The target is POP5, a protein subunit of ribonucleases P and MRP, from the spider Caerostris. The site is a β-sheet with its neighbouring helices, which a 78-residue minibinder meets with a helical bundle and a C-terminal strand. All structures and binding effects here are computed predictions, and none is a measurement.

Target sequence: MSIHDRKSVLPIRENELRRTIIENVLELHGEFGMGCILASFAIKMFNPHTRTFIARVHRRACNILSTTLAMITKMGNMRVAIINLHLSGTISSASKYLNEYNRQKLNELIKRHDISADTAKEISDEMEKSYERLNKRLKK

Starting binder: DIFAALRSLAESTGSPLAKLILRVVEKSSPDDEDAQEMAAAMIQIIKLEQFVDNRDDDDDDDDDDGVYVVAVISIDDN

Computed backbone of the complex, before any changes:
């Protein structure tokens, strides 16, 4: 297993991500796949710092997108792999999942970092307040 | 520079959590990959909170026909 998880900022913009995906849909699934995906596909959130994104497609095109993402091996001159973390029926649920993903990563990294117990407790308290605000909004 | 991005966001939002994380990462070496990842995760938490805070301005994202894929991109140096 080569080193797949470099933690640098992804040096591409959203349009390049979109273009890469569309080109691979055409290559893997042809004009039929393009016809299935084109009207519905959108990048809803892209963060090059965490190298994460949320994409939307029509439910019937989900398999076309999912298989395409699994087959992508390059973006520009970079070798990449795209890992499908989660499927959701709503943007709110997808956003909640991504927030939980980021919070888990942050907690793991804080545990590895040599920080004082007081600072760790302040961070934990503020993370809980942040999570409660998100859950309250999602109930509305 | 991801620390600079976090600093800007912490100042503009006033987020107490962002300020705490910034304090931690600024004590670290600029080369510290864990500190860089902490900053990246914190930035995305802030951006997601801003998205939720704008719910009254939300568009039509919850239509019956849509499915949302959450994905991460791994970069191979070879």
């Amino acid at each position: 297993m080569s080193i797949h998880d470099r933690k640098s900022v992804l040096p591409i913009r959203e349009n390049e991500l979109r273009r890469t995906i569309i080109e691979n849909v055409l290559e893997l699934h042809g004009e039929f796949g393009m016809g299935c995906i084109l009207a519905s596909f959108a990048i809803k959130m892209f963060n090059p710092h965490t190298r994460t994104f949320i994409a939307r497609v029509h439910r019937r095109a989900c398999n076309i997108l999912s298989t395409t993402l699994a087959m992508i091996t390059k973006m520009g001159n970079m070798r990449v792999a795209i890992i499908n973390l989660h499927l959701s029926g709503t943007i709110s649920s997808a956003s909640k999942y991504l927030n939980e993903y980021n919070r888990q990563k942050l907690n793991e990294l804080i545990k590895r970092h040599d920080i004082s117990a007081d600072t760790a407790k302040e961070i934990s308290d503020e993370m809980e307040k942040s999570y409660e605000r998100l859950n309250k909004r999602l109930k509305k | 520079d991801i620390f600079a991005a976090l600093r800007s966001l912490a100042e503009s939002t006033g987020s107490p959590l962002a300020k705490l994380i910034l304090r931690v990462v600024e004590k670290s070496s600029p080369d510290d990959e864990d500190a860089q990842e902490m900053a990246a995760a914190m930035i995305q938490i802030i951006k997601l909170e801003q998205f939720v805070d704008n719910r009254d301005d939300d568009d039509d994202d919850d239509d019956d026909d849509g499915v949302y894929v959450v994905a991460v991109i791994s970069i191979d140096d070879n």

Each design modifies the incumbent, the best binder so far. Replaced residues belong to the binder, and the partners they touch belong to the target.

## Design 1: D76P/D77N

At the end of the binder's strand, D76 pairs its backbone with target R79 and D77 touches I3. Assuming the binder acquires both replacements, the predicted complex is about as stable as before. P76, lacking an amide hydrogen, loses the pairing but rests against V80, while N77 has no lasting partner. This end seems tolerant.

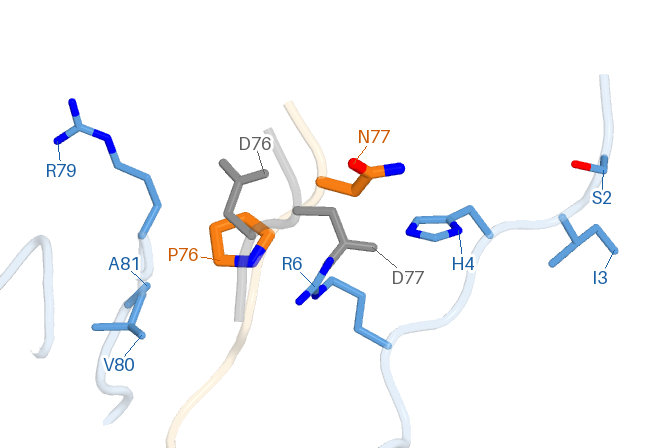
D76P/D77N near target I3, R79 and V80, with old side chains gray, new ones orange and target residues blue. In every panel, a dashed line is a polar contact in that particular model; the discussion ignores those that don't recur across predictions.

## Design 2: L20R/E49H

L20, in helix 2, lies against target E122, I123 and E126; E49, in helix 3, hydrogen-bonds to S130 and forms a salt bridge with R133. Probably, the pair leaves the binder holding on about as tightly. R20 trades packing for a salt bridge to E122, and H49 keeps S130 while exchanging R133 for L134. Gains and losses may cancel.

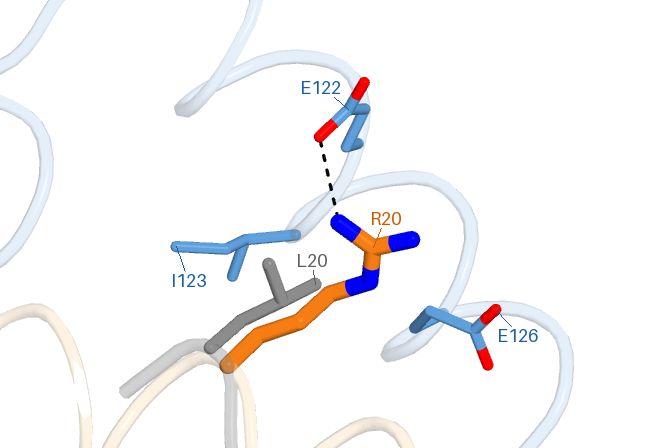
L20R beside target E122, I123 and E126.

## Design 3: E37K/I73M

E37, in helix 3, forms a salt bridge with target K105, and the strand's I73 nestles among L10, F53, M75 and V80. When both are replaced, predicted binding persists nearly unchanged. K37 loses the bridge but still touches L109, and M73 repacks against R51, M75 and I82. The bridge looks dispensable.

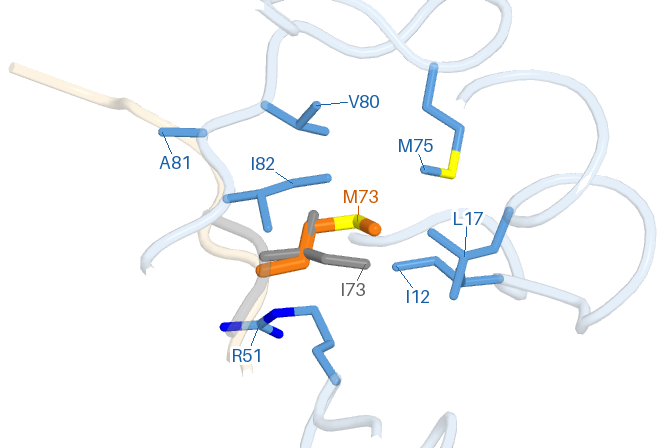
I73M among target R51, M75 and I82.

## Design 4: R23K/E37Q/I73V

R23, in helix 2, only grazes target E122, while E37 and I73 have the partners just described. With these replacements, the complex is expected to be about as stable. K23 has no regular partner and Q37 loses the bridge. V73 keeps all of isoleucine's contacts, suggesting that a smaller hydrophobe suffices.

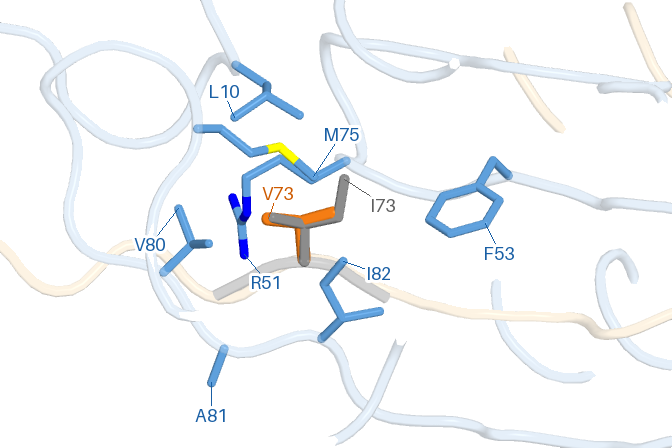
I73V among target L10, F53, M75 and V80.

## Design 5: E49S/D65P

E49 engages target S130 and R133, and the loop residue D65 touches H58 and pairs with the R59 backbone. The pair probably leaves affinity about where it was. S49 loses both partners, while P65 retains the backbone bond. The polar contacts at 49 apparently contribute little.

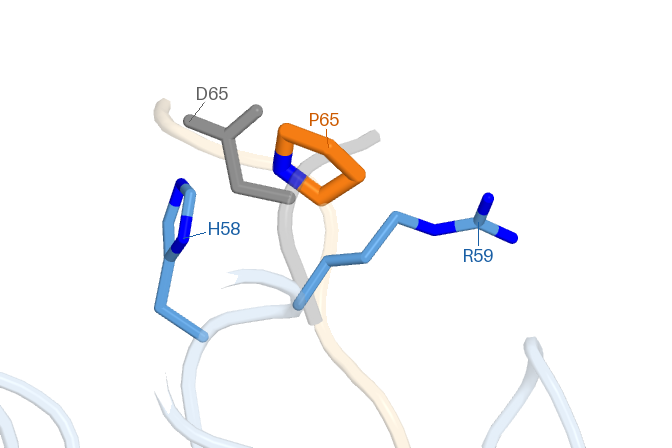
D65P beside target H58 and R59.

## Design 6: A40E/D76N

A40, in helix 3, rests on target H49, and D76 pairs with R79. When these replacements are applied, the modelled interaction stays much the same. E40 merely brushes H49 and T50. N76 preserves the pairing, as expected of a bond that needs no side-chain charge.

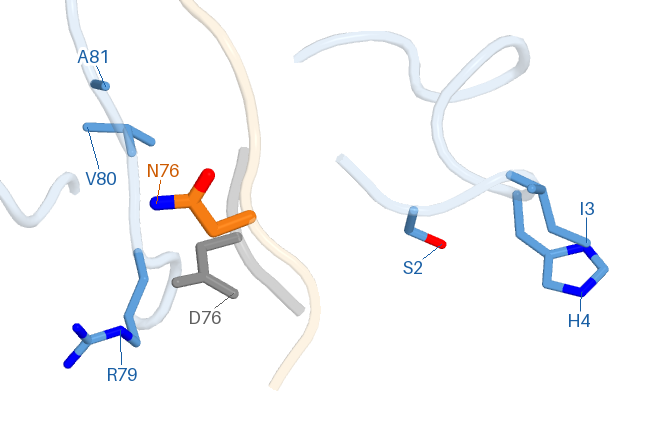
D76N beside target R79.

## Design 7: A40T/R55A

A40 touches target H49, while R55, further along helix 3, has no consistent partner. Assuming the binder acquires both, the complex is predicted to be less stable. T40 still touches H49 and A55 touches nothing, though binder Q44 loses L98 and binder V69 loses L87. The contacts offer no clear explanation, although β-branched threonine may suit the helix poorly.

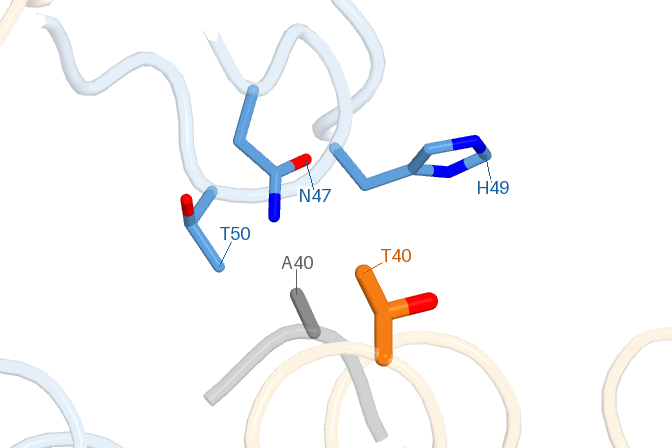
A40T near target N47, H49 and T50.

## Design 8: E37W/D77E

E37 meets target K105 and L109, and D77 touches I3. Probably, the binder holds about as tightly afterwards. W37 spreads over T50, K105 and L109, and E77 grazes D5. Lost hydrogen bonds from binder S28 and Q44 may offset the added packing.

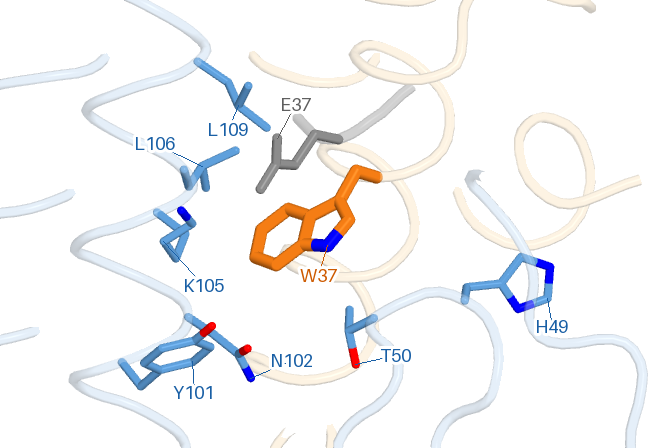
E37W beside target T50, K105 and L109.

## Design 9: I45T/E49W

In helix 3, I45 leans on target N102 and R103, and E49 engages S130 and R133. With both replaced, predicted binding is roughly unchanged. T45 nearly loses contact, whereas W49 covers S130, R133 and L134 and hydrogen-bonds to N99, possibly compensating.

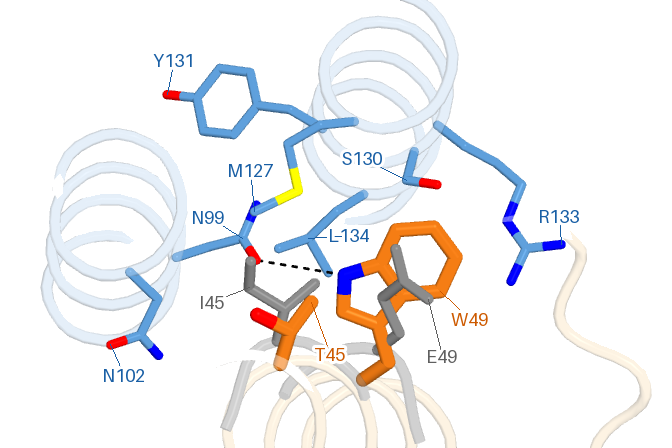
I45T/E49W near target N99, N102, S130, R133 and L134.

## Design 10: D59Q/V70Y

D59, in the loop, hardly reaches target K44. V70, mid-strand, pairs with L85 and H86 and packs against them, A94, Y97 and L98. With this pair, the predicted complex is less stable. Q59 has no steady partner, and Y70 gains T52 and I54 but loses A94, while binder I73 loses a backbone bond to R51. A ring may crowd this pocket, though neither replacement is tested alone.

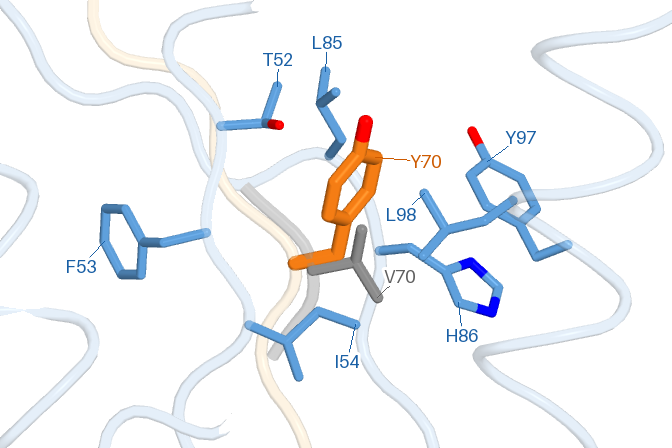
V70Y among target T52, I54, L85, Y97 and L98.

## Design 11: Y68N/V72I

On the strand, Y68 covers target K44, I54, R56 and G89 through I91, while V72 touches T52, I83 and L85. The pair probably leaves the binder binding more tightly, and becomes the incumbent. N68 covers less but hydrogen-bonds to the backbones of S88 and T90, and I72 also reaches Y101. Either the polar anchoring or the fuller packing could be responsible.

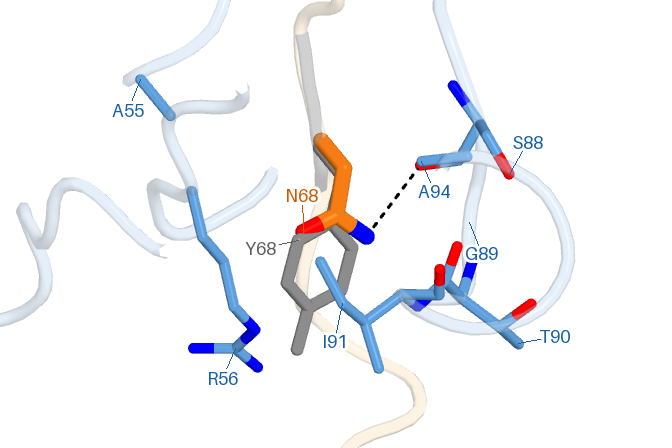
Y68N beside target R56, S88, T90 and I91.

## Design 12: I2V/V70W/D77P

I2, in helix 1, touches target H49, V70 occupies the pocket by Y97 and L98, and D77 now forms a salt bridge with R6. When all three are replaced, binding is predicted to strengthen, and this design becomes the incumbent.

V2 keeps H49 and P77 meets R51 and M78, but the pose shifts, with the strand sliding by two residues. W70 lands among K44, I54, R56, S88, T90 and I91, roughly where Y68 began. Binder A71 now pairs with A55, and I73 with F53. The ring thus avoids the pocket tyrosine occupied, and the new register may explain the gain better than any single side chain.

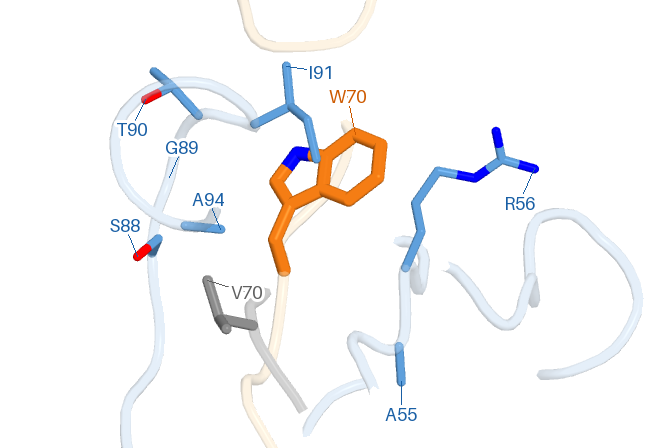
V70W near target R56, S88, T90 and I91, with the old binder laid onto the new pose.

## Design 13: A71M/I73L

A71 pairs with target A55, while I73 pairs with F53 and packs against it and L69. Assuming both replacements, the modelled complex is about as stable. The pairings survive, M71 reaches C62, L65 and S66, and L73 adds I82 and N84. There seems to be room for these side chains but little reward.

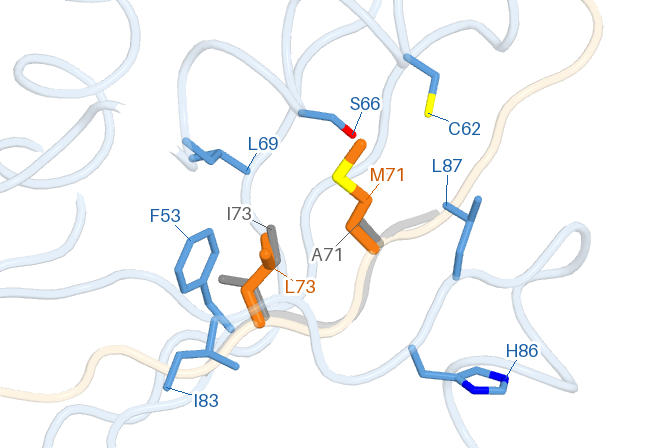
A71M/I73L near target F53, C62, S66 and L69.

## Design 14: R55L/W70E

R55 skims target S92, and W70 covers the patch around K44, R56 and I91. Probably, the pair leaves binding about as tight. L55 remains peripheral, while E70 keeps the S88 backbone bond and forms a salt bridge with K44. This partly basic patch appears to accept an acid in place of a ring.

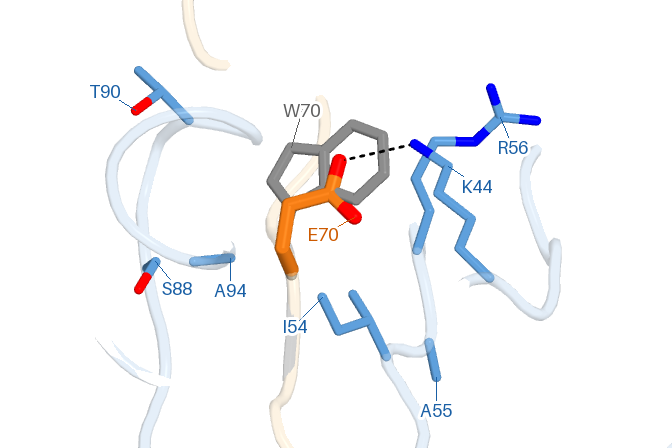
W70E among target K44, I54, R56 and S88.

## Design 15: R23K/G66P/I73R

R23 has no steady partner here, the loop's G66 bonds to target R59 through its backbone, and I73 lies on F53 and L69. When these replacements are applied, predicted binding weakens. K23 stays unengaged, P66 pairs with V57, and R73 leaves F53 for A81 and I83. A charge facing hydrophobic residues plausibly displaces the strand, though proline could contribute.

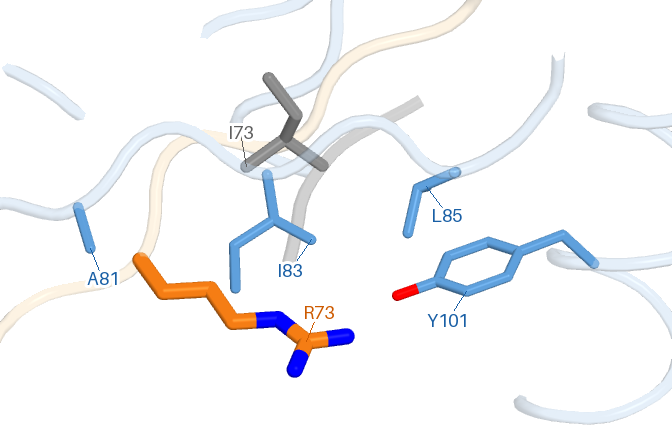
I73R near target A81 and I83, with the old binder laid onto the new pose.

## Design 16: E37A/L48D

E37 touches target T50, K105 and L109 and forms a salt bridge with R51. L48, also in helix 3, sits among M45, S95, L98 and N99. With both replaced, the complex is expected to be less stable. A37 retains only L109, and D48 hydrogen-bonds to the N99 backbone but loses S95 and L98. Since position 37 tolerated earlier changes, partly burying a carboxylate at 48 is the likelier cost.

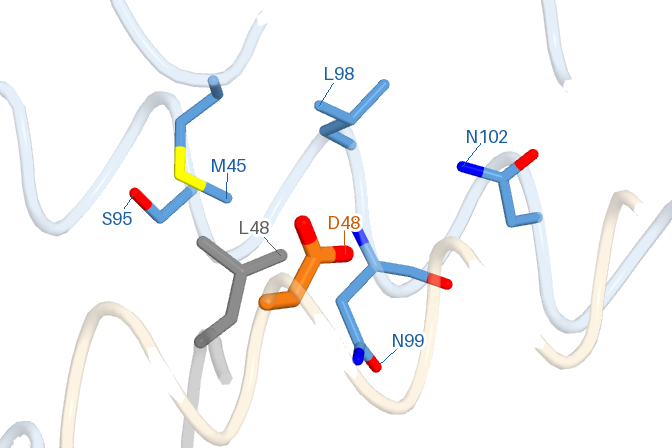
L48D among target M45, S95, L98 and N99.

## Design 17: K47Q/D61G

Neither K47 in helix 3 nor D61 in the loop has a lasting target contact in the incumbent. The pair probably leaves affinity about the same. Q47 just brushes M45 and N47, and G61 remains free, so little seems at stake.

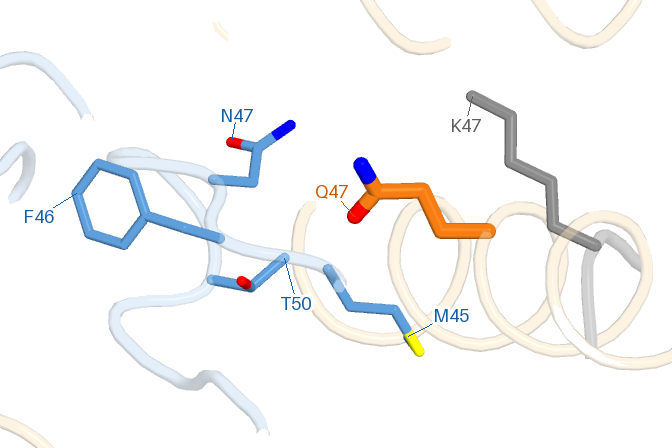
K47Q near target M45 and N47.

## Design 18: S74Q/I75Y

S74 pairs with target I83 and touches L85; I75 pairs with R51 and packs against L10, F53, V80 and I82. When both are replaced, the interaction should strengthen in the model, making this the incumbent. Q74 hydrogen-bonds to T52 and Y101, while Y75 lies among I12, F46, R51, F53 and M75. Both keep their backbone pairing, and the longer polar reach and aromatic packing may each help.

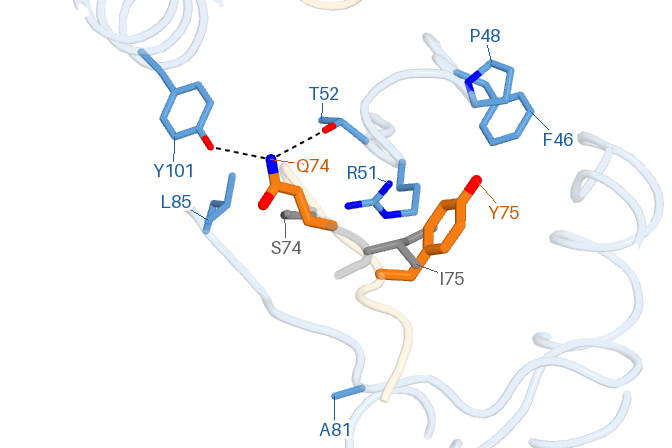
S74Q/I75Y near target F46, R51, T52 and Y101.

## Design 19: V67D/I73L

V67, just before the strand, touches target H58 and pairs with R59, while I73 lies on F53 and L69. Assuming the binder acquires both, the predicted complex is less stable. D67 keeps the same partners and L73 again adds I82 and N84, but binder E37 loses salt bridges to K105 and R112. Leucine was tolerated in design 13, which casts suspicion on D67, though the local contacts don't explain the loss.

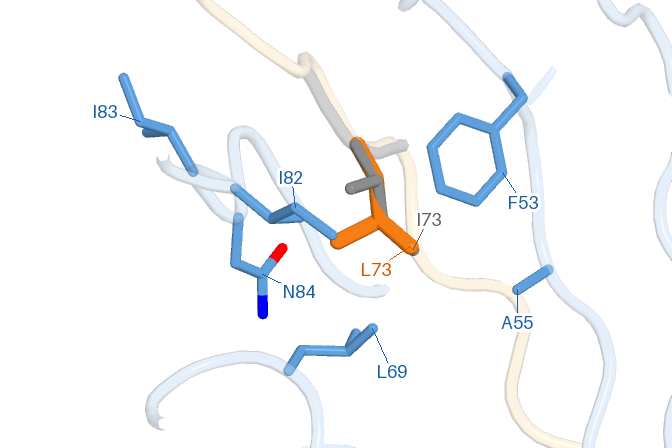
I73L near target F53, L69, I82 and N84.

## What the target wants

The best overall is design 18, carrying I2V/Y68N/V70W/V72I/S74Q/I75Y/D77P. It is predicted to bind far better than the start, with a confidently modelled interface.

Final binder: DVFAALRSLAESTGSPLAKLILRVVEKSSPDDEDAQEMAAAMIQIIKLEQFVDNRDDDDDDDDDDGVNVWAIIQYDPN

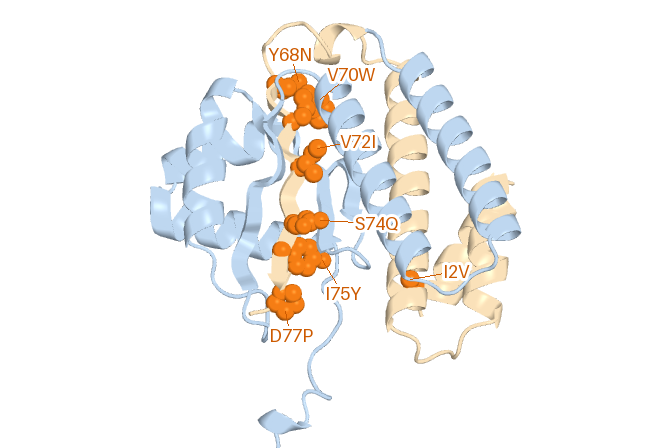
The final complex, with the target pale blue, the binder pale orange and the changed side chains as orange spheres.

The predictions favor a binder strand that pairs its backbone with the target on both sides, and every gain involves replacements along it. In the final register, they favor tryptophan or glutamate at binder 70 near target K44, an aliphatic residue at 72 in the Y97/L98 pocket, and a hydrophobe at 73 against F53 and L69. Next come a polar side chain at 74 long enough to reach target T52 and Y101, and an aromatic at 75 near F46 and F53. These preferences are inferred from combined replacements.

On the helices, the models retain hydrophobic binder L17, I21 and L48 against the target's helices, and Q44 hydrogen-bonded to target T50, T52 and N102. Binder positions 37, 49, 76 and 77 look permissive. The predictions argue against a ring in the Y97/L98 pocket, arginine at 73 and aspartate at 48, and less clearly against V67D and the A40T/R55A pair.